Designing a minibinder against a clostridial ABC transporter subunit

The target was the ATP-binding protein of a peptide ABC transporter from Clostridia, possibly one domain of the full protein. Such subunits hydrolyse ATP to drive transport across a membrane.

Target sequence: MNIQTKSLSKIYGEGEAAVTALQPCSFEISGGERVAIVGASGSGKSTLLHLLGALDTPSGGSILFDGKRLPAQEEALSRFRLSNIGFIFQEYNLLPELTALENIVLPSLLRGKKKDTPYLNRLIERLDLSDRLSHFPSQLSGGQQQRVAIVRALTNKPQLLLCDEPTGSLDTEHSRQVMELLEELQAEYGFTLIVVTHNPDIAEQFPRILTLSDGMVGGDLT

The site included a hydrophobic stretch formed by the target's Leu95, Pro96, Leu98, Leu106, Leu109 and Leu110, with acidic Glu97 and Glu102 among them. It extended over Leu55, Phe87 and Phe89 to polar residues such as Glu74, Ser78 and Arg81, and to the loop carrying Ser41 and Gly42. The binder had 63 residues and met this surface with two helices.

Starting binder: MDEKELIKKIMKKAKKYDEQILKEVEEAKENGKSPEEYRKLKIQKKIIESAVDQMEKFLDKLQ

Every structure and every effect on binding described here was computed, and none was measured. Each trial edited the best design so far and was compared with it.

Trial 1 made Ala14Met and Ser50Gly, and was predicted to impair binding. In the binder's second helix, Ser50 had hydrogen-bonded to the target's Ser78 and Arg81, while Ala14 in the first had no steady contact. The variant could not be placed confidently. Glycine lacks a hydroxyl and tends to destabilize helices, and either might have mattered.

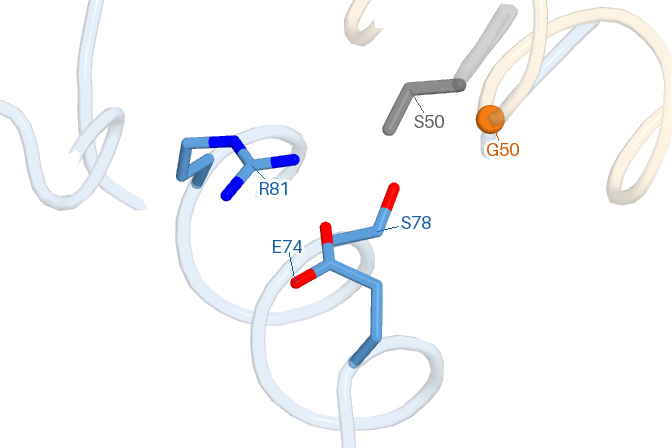
Ser50Gly near the target's Glu74, Ser78 and Arg81, with old side chains gray, new ones orange and target residues blue. Each close-up shows one of several predicted models, with close polar atoms joined by dashes; the text follows the consensus of the predictions, so the two can differ.

Trial 2 combined Ile10Trp, Met55Lys and Lys57His, also with a predicted impairment. Ile10 had rested on the target's Leu98 and Glu102, Met55 on its Leu106 and Leu110, and Lys57 had formed a salt bridge with its Glu75. No reliable pose emerged. Added bulk, a charge against leucines and a weakened ion pair were all plausible causes.

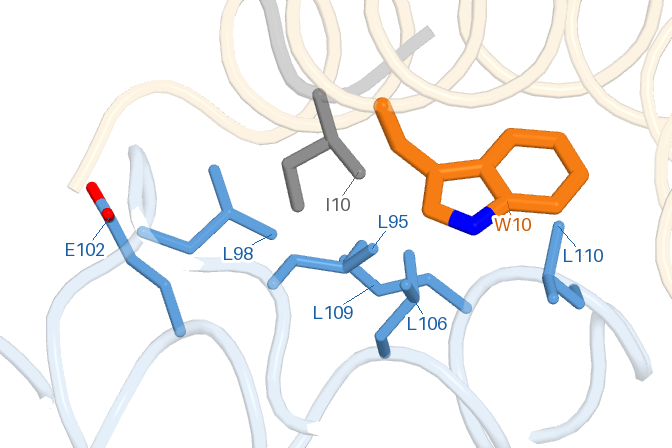
Ile10Trp near the target's Leu98, Glu102 and Leu106.

In trial 3, Glu36Asp, Ser50Ile and Met55Glu were predicted to impair binding. Glu36 had only grazed the target's Ser41 and Gly42. The pose became uncertain, perhaps because isoleucine could not replace the serine's hydrogen bonds, or because glutamate put a charge against the target's leucines.

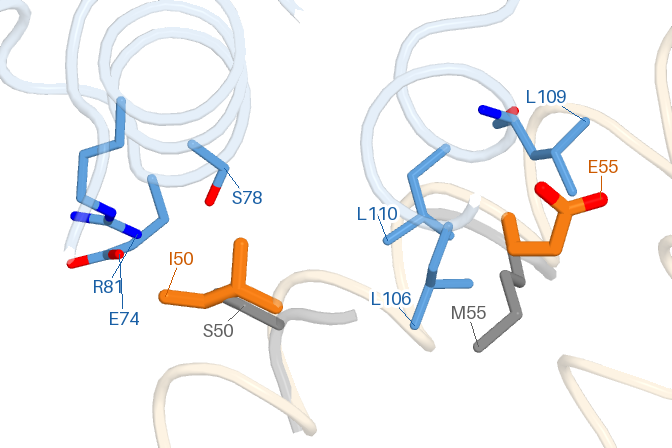
Ser50Ile and Met55Glu with the target's Ser78, Arg81, Leu106 and Leu110.

Trial 4 paired Ile10Leu with Met55Ala, and the prediction was impaired binding, without a dependable pose. Both positions stayed nonpolar, but leucine has a different shape from isoleucine, and alanine was probably too short to cover the target's Leu106 and Leu110.

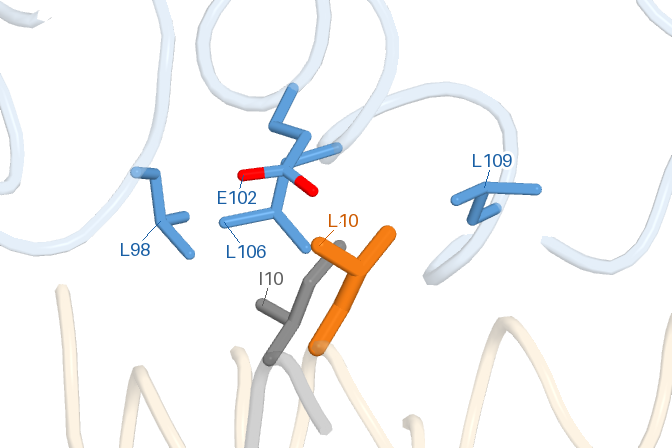
Ile10Leu near the target's Leu98 and Glu102.

Arg39Asp, Ile47Val and Lys57Phe, in trial 5, were predicted to impair binding. Arg39 had lain against the target's Tyr12, and Ile47 against its Phe89. The complex was left unresolved. The edits shortened both side chains and removed the charge that had paired with the target's Glu75.

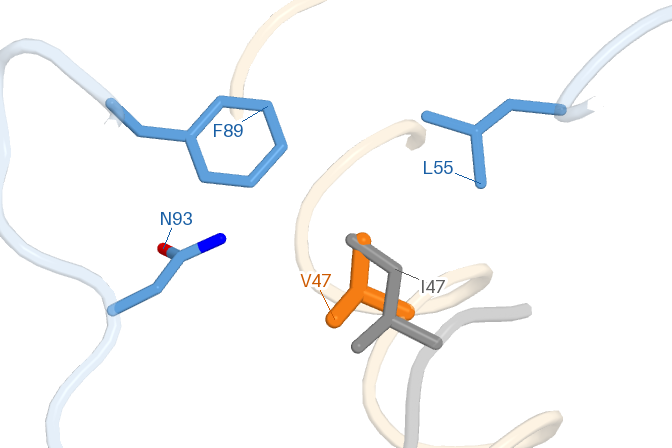
Ile47Val near the target's Leu55, Phe89 and Asn93.

Trial 6 introduced Lys13Asn and Tyr17Trp, which impaired predicted binding. Lys13 had lain along the target's Glu97 and Leu98, hydrogen-bonded to the Glu97 backbone and paired with Glu102. Tyr17 had covered the target's Leu95 and Pro96. The pose was again doubtful. Asparagine lacks lysine's reach and charge, and tryptophan may have been too large.

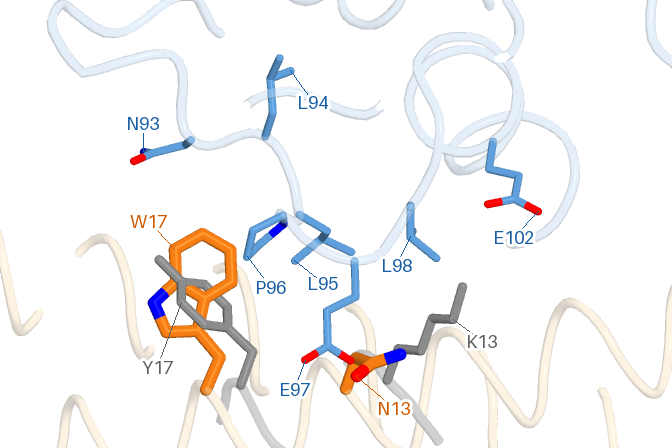
Lys13Asn and Tyr17Trp with the target's Leu95, Pro96, Glu97, Leu98 and Glu102.

Trial 7 made Lys13Asp with Ile47Val. Binding was predicted to be impaired, and the binder found no convincing placement. Aspartate may have been repelled by the target's Glu97 and Glu102, though valine's shorter reach toward Phe89 could also have contributed.

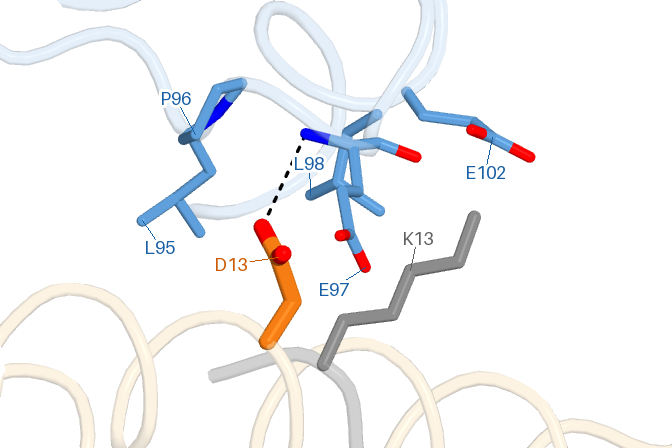
Lys13Asp near the target's Glu97, Leu98 and Glu102.

For trial 8, Arg39Val, Ile47Leu and Ile48Leu gave a predicted impairment. The original residues had touched the target's Tyr12, Phe89 and Leu95, respectively. With no trustworthy pose, it was unclear whether the loss of the long arginine or the altered branching of the other two mattered.

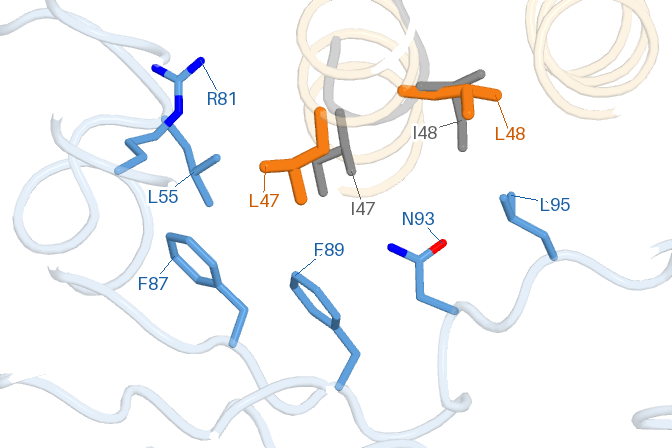
Ile47Leu and Ile48Leu near the target's Phe87, Phe89 and Leu95.

Trial 9 brought together Tyr17His, Ile43Ala and Phe58Ile, and was predicted to improve binding greatly. His17 still covered the target's Leu95 and Pro96, Ala43 still met its His50 and Leu55, and position 58 moved from its Gly112 to Leu110. Elsewhere, the binder's Glu36 and Gln54 gained hydrogen bonds to the backbone of the target's Gly42 and Leu110, respectively. The binder's Lys46 now packed against the target's Arg81 without their charges lying close. Binder Ile7 lost target Leu109, and binder Lys13 lost its salt bridge. All three new side chains were smaller, which may have let the helices settle better, but none could be credited alone. This became the best design so far.

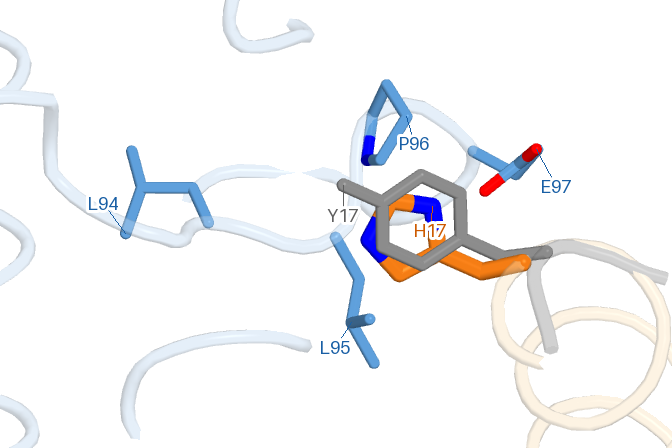
Tyr17His beside the target's Leu95 and Pro96.

Trial 10 applied Ile10Lys, His17Glu and Lys40Glu to that design, and was predicted to impair binding severely. Ile10 and His17 had covered the target's Leu98, Leu95 and Pro96, and Lys40 had by now paired with its Asp164. Confidence in the pose vanished, plausibly because two charges faced nonpolar surface and an attraction became a repulsion.

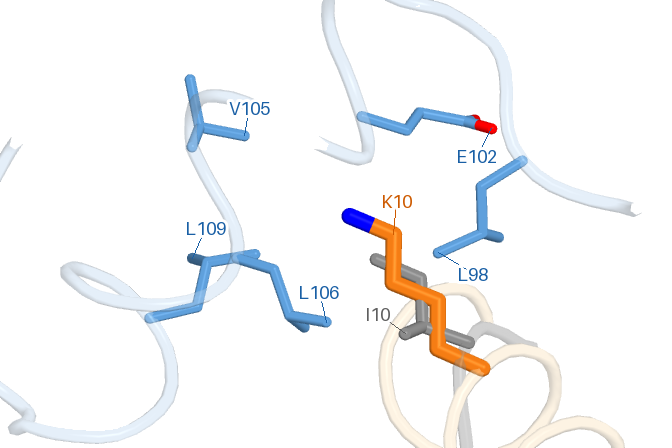
Ile10Lys near the target's Leu98, Glu102 and Leu106.

In trial 11, Arg39Tyr and Ala51Asn impaired predicted binding. Tyr39 kept the contact with the target's Tyr12, and Asn51 kept that with its Leu110, so the contacts did not explain the result. A polar amide against leucine was one possible cost.

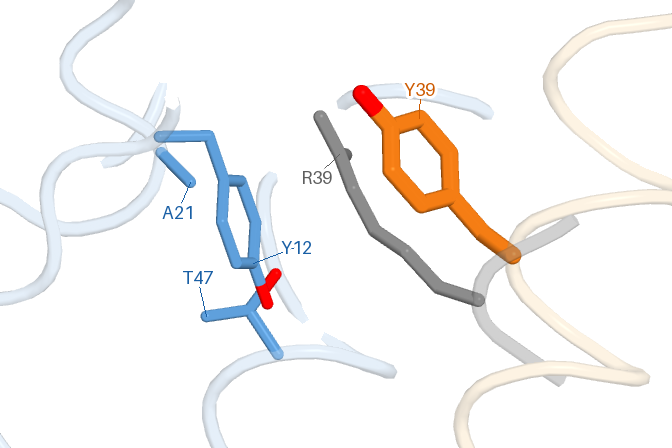
Arg39Tyr near the target's Tyr12, Ala21 and Thr47.

Glu36Thr, Lys40Glu and Ile58Glu made up trial 12, with a large predicted impairment. The replaced residues had engaged the target's Gly42 backbone, Asp164 and Leu110, respectively, and no credible pose remained. Threonine may have fallen short of the loop, while the new glutamates would have faced an acid and a leucine.

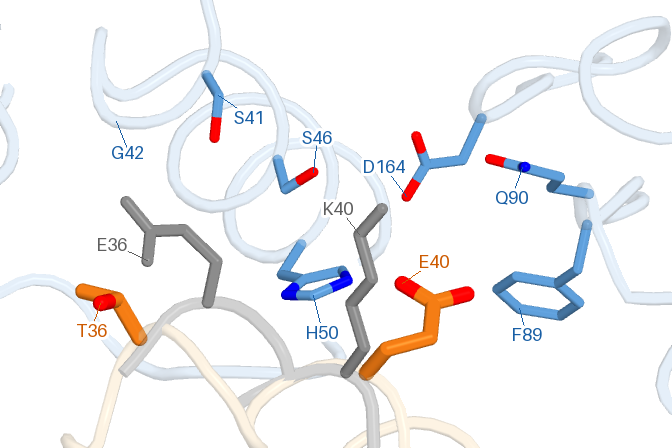
Glu36Thr and Lys40Glu, laid onto the earlier design's pose, near the target's Ser41, Gly42 and Asp164.

Trial 13 tested Gln44Phe and Ala51Leu, which were predicted to impair binding sharply. Gln44 had packed against the target's Asn93, whereas Phe44 merely brushed its Leu95. Leu51 reached the target's Leu106 as well as Leu110, and the binder's Ile10 and Lys13 gained contacts, but its Gln54 lost the backbone hydrogen bond. The extra bulk may have shifted the helix, and the added contacts did not compensate.

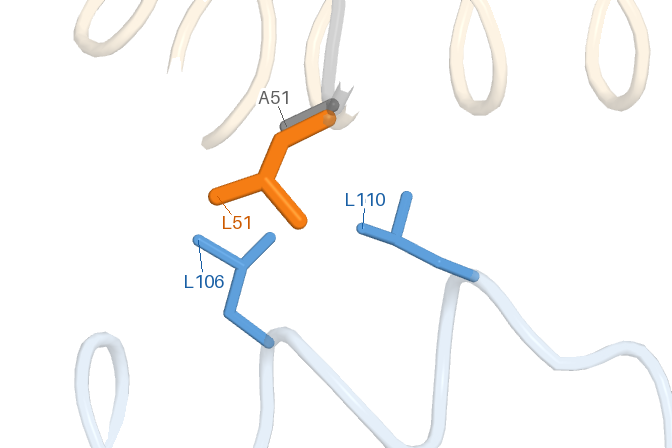
Ala51Leu beside the target's Leu106 and Leu110.

With Met11Leu and Gln44Met, trial 14 was predicted to improve binding. Position 11 had no steady contact before or after. Met44 kept the packing on the target's Asn93, added Phe89 and hydrogen-bonded to Asn93 through its own backbone. The binder's Lys16 also gained a salt bridge with the target's Glu97. Methionine, flexible like glutamine but nonpolar, probably suited the aromatic ring, although an indirect effect of Leu11 remained possible. Both edits were carried forward.

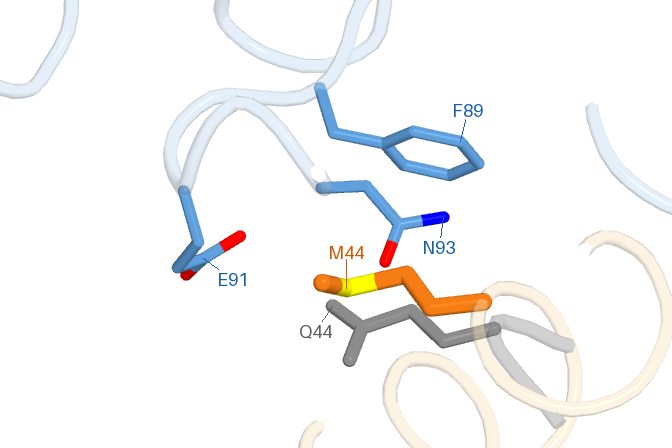
Gln44Met near the target's Phe89, Glu91 and Asn93.

Trial 15 made Lys46Arg and Ile47His, and predicted binding was strongly impaired. Arg46 kept the salt bridge with the target's Glu74 but brought its charge close to Arg81. His47 kept the target's Phe87 and Phe89 and hydrogen-bonded to Asn93, yet lost Leu55. Despite small gains nearby, the binder's Glu3 and Leu6 left the target's Leu109, and its Lys9 parted from Glu102. Repulsion, or a polar ring in a hydrophobic patch, may have tilted the binder.

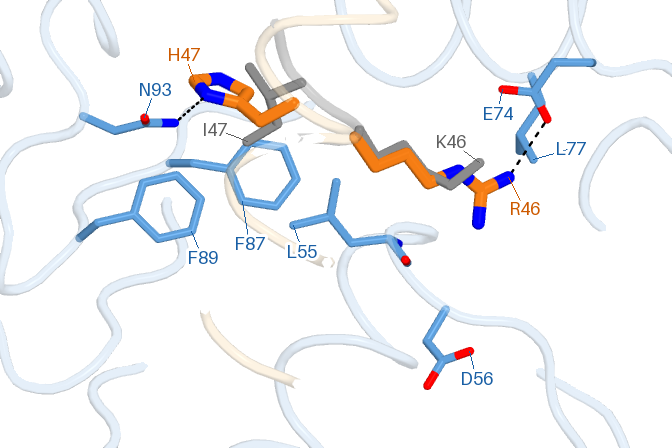
Lys46Arg and Ile47His near the target's Leu55, Glu74, Phe87, Phe89 and Asn93.

Trial 16 combined Asp18Leu with Ser50Gly and was predicted to impair binding. Neither residue at position 18 touched the target steadily. Gly50 lost the hydrogen bond to the target's Arg81 and only skimmed Ser78. The binder's Lys13 regained its salt bridge, but Lys16 left the target's Glu97 and Met44 lost its backbone hydrogen bond. The missing hydroxyl was a likely contributor, as in trial 1.

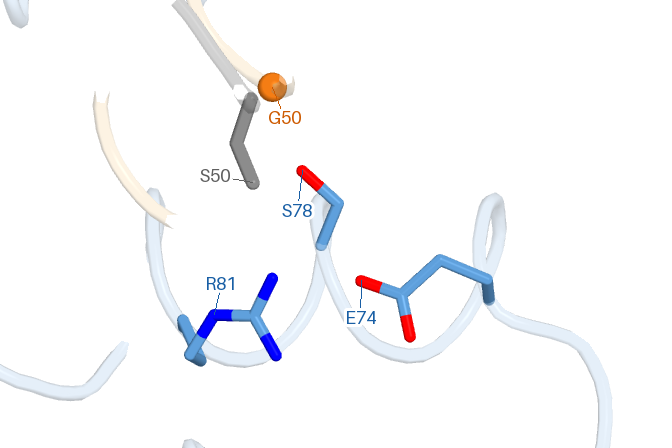
Ser50Gly near the target's Glu74, Ser78 and Arg81.

The best design overall came from trial 14 and carried Met11Leu, Tyr17His, Ile43Ala, Gln44Met and Phe58Ile. It was predicted to bind far better than the start, with a confidently modelled interface.

Final binder: MDEKELIKKILKKAKKHDEQILKEVEEAKENGKSPEEYRKLKAMKKIIESAVDQMEKILDKLQ

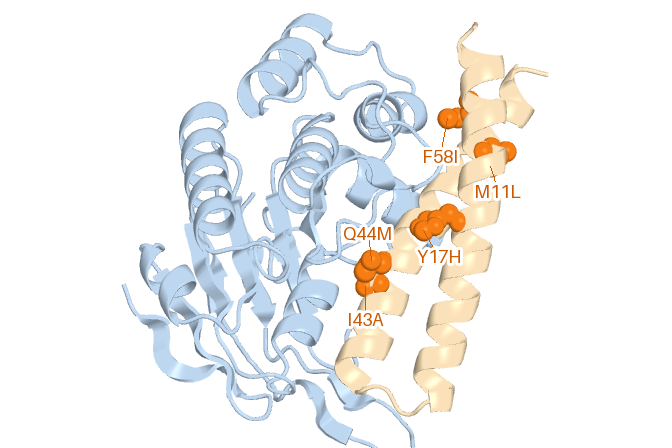
The final complex, with the target pale blue, the binder pale orange and side chains that differ from the start as orange spheres.

Since edits always came in groups, the preferences at single positions remained inferences. The predictions favored a nonpolar core on the binder: Ile10 against the target's Leu98, Met44 and Ile47 against Phe89, Ile48 against Leu95, and Met55 and Ile58 against Leu110. They favored modest size at binder positions 17, 43 and 51, with a histidine and two alanines.

Around that core, they favored binder Lys9, Lys13, Lys16, Lys46 and Lys57 beside the target's glutamates, and Arg39 against its Tyr12. Hydrogen bonds ran from binder Ser50 to the target's Arg81, from Gln54 to its Leu110 backbone and from Glu36 to its Ser41 and Gly42 loop. The predictions argued against charges facing the target's leucines, acids at binder positions 13 and 40, arginine at 46, the loss of Ser50, and bulky or rigid replacements at 44 and 51.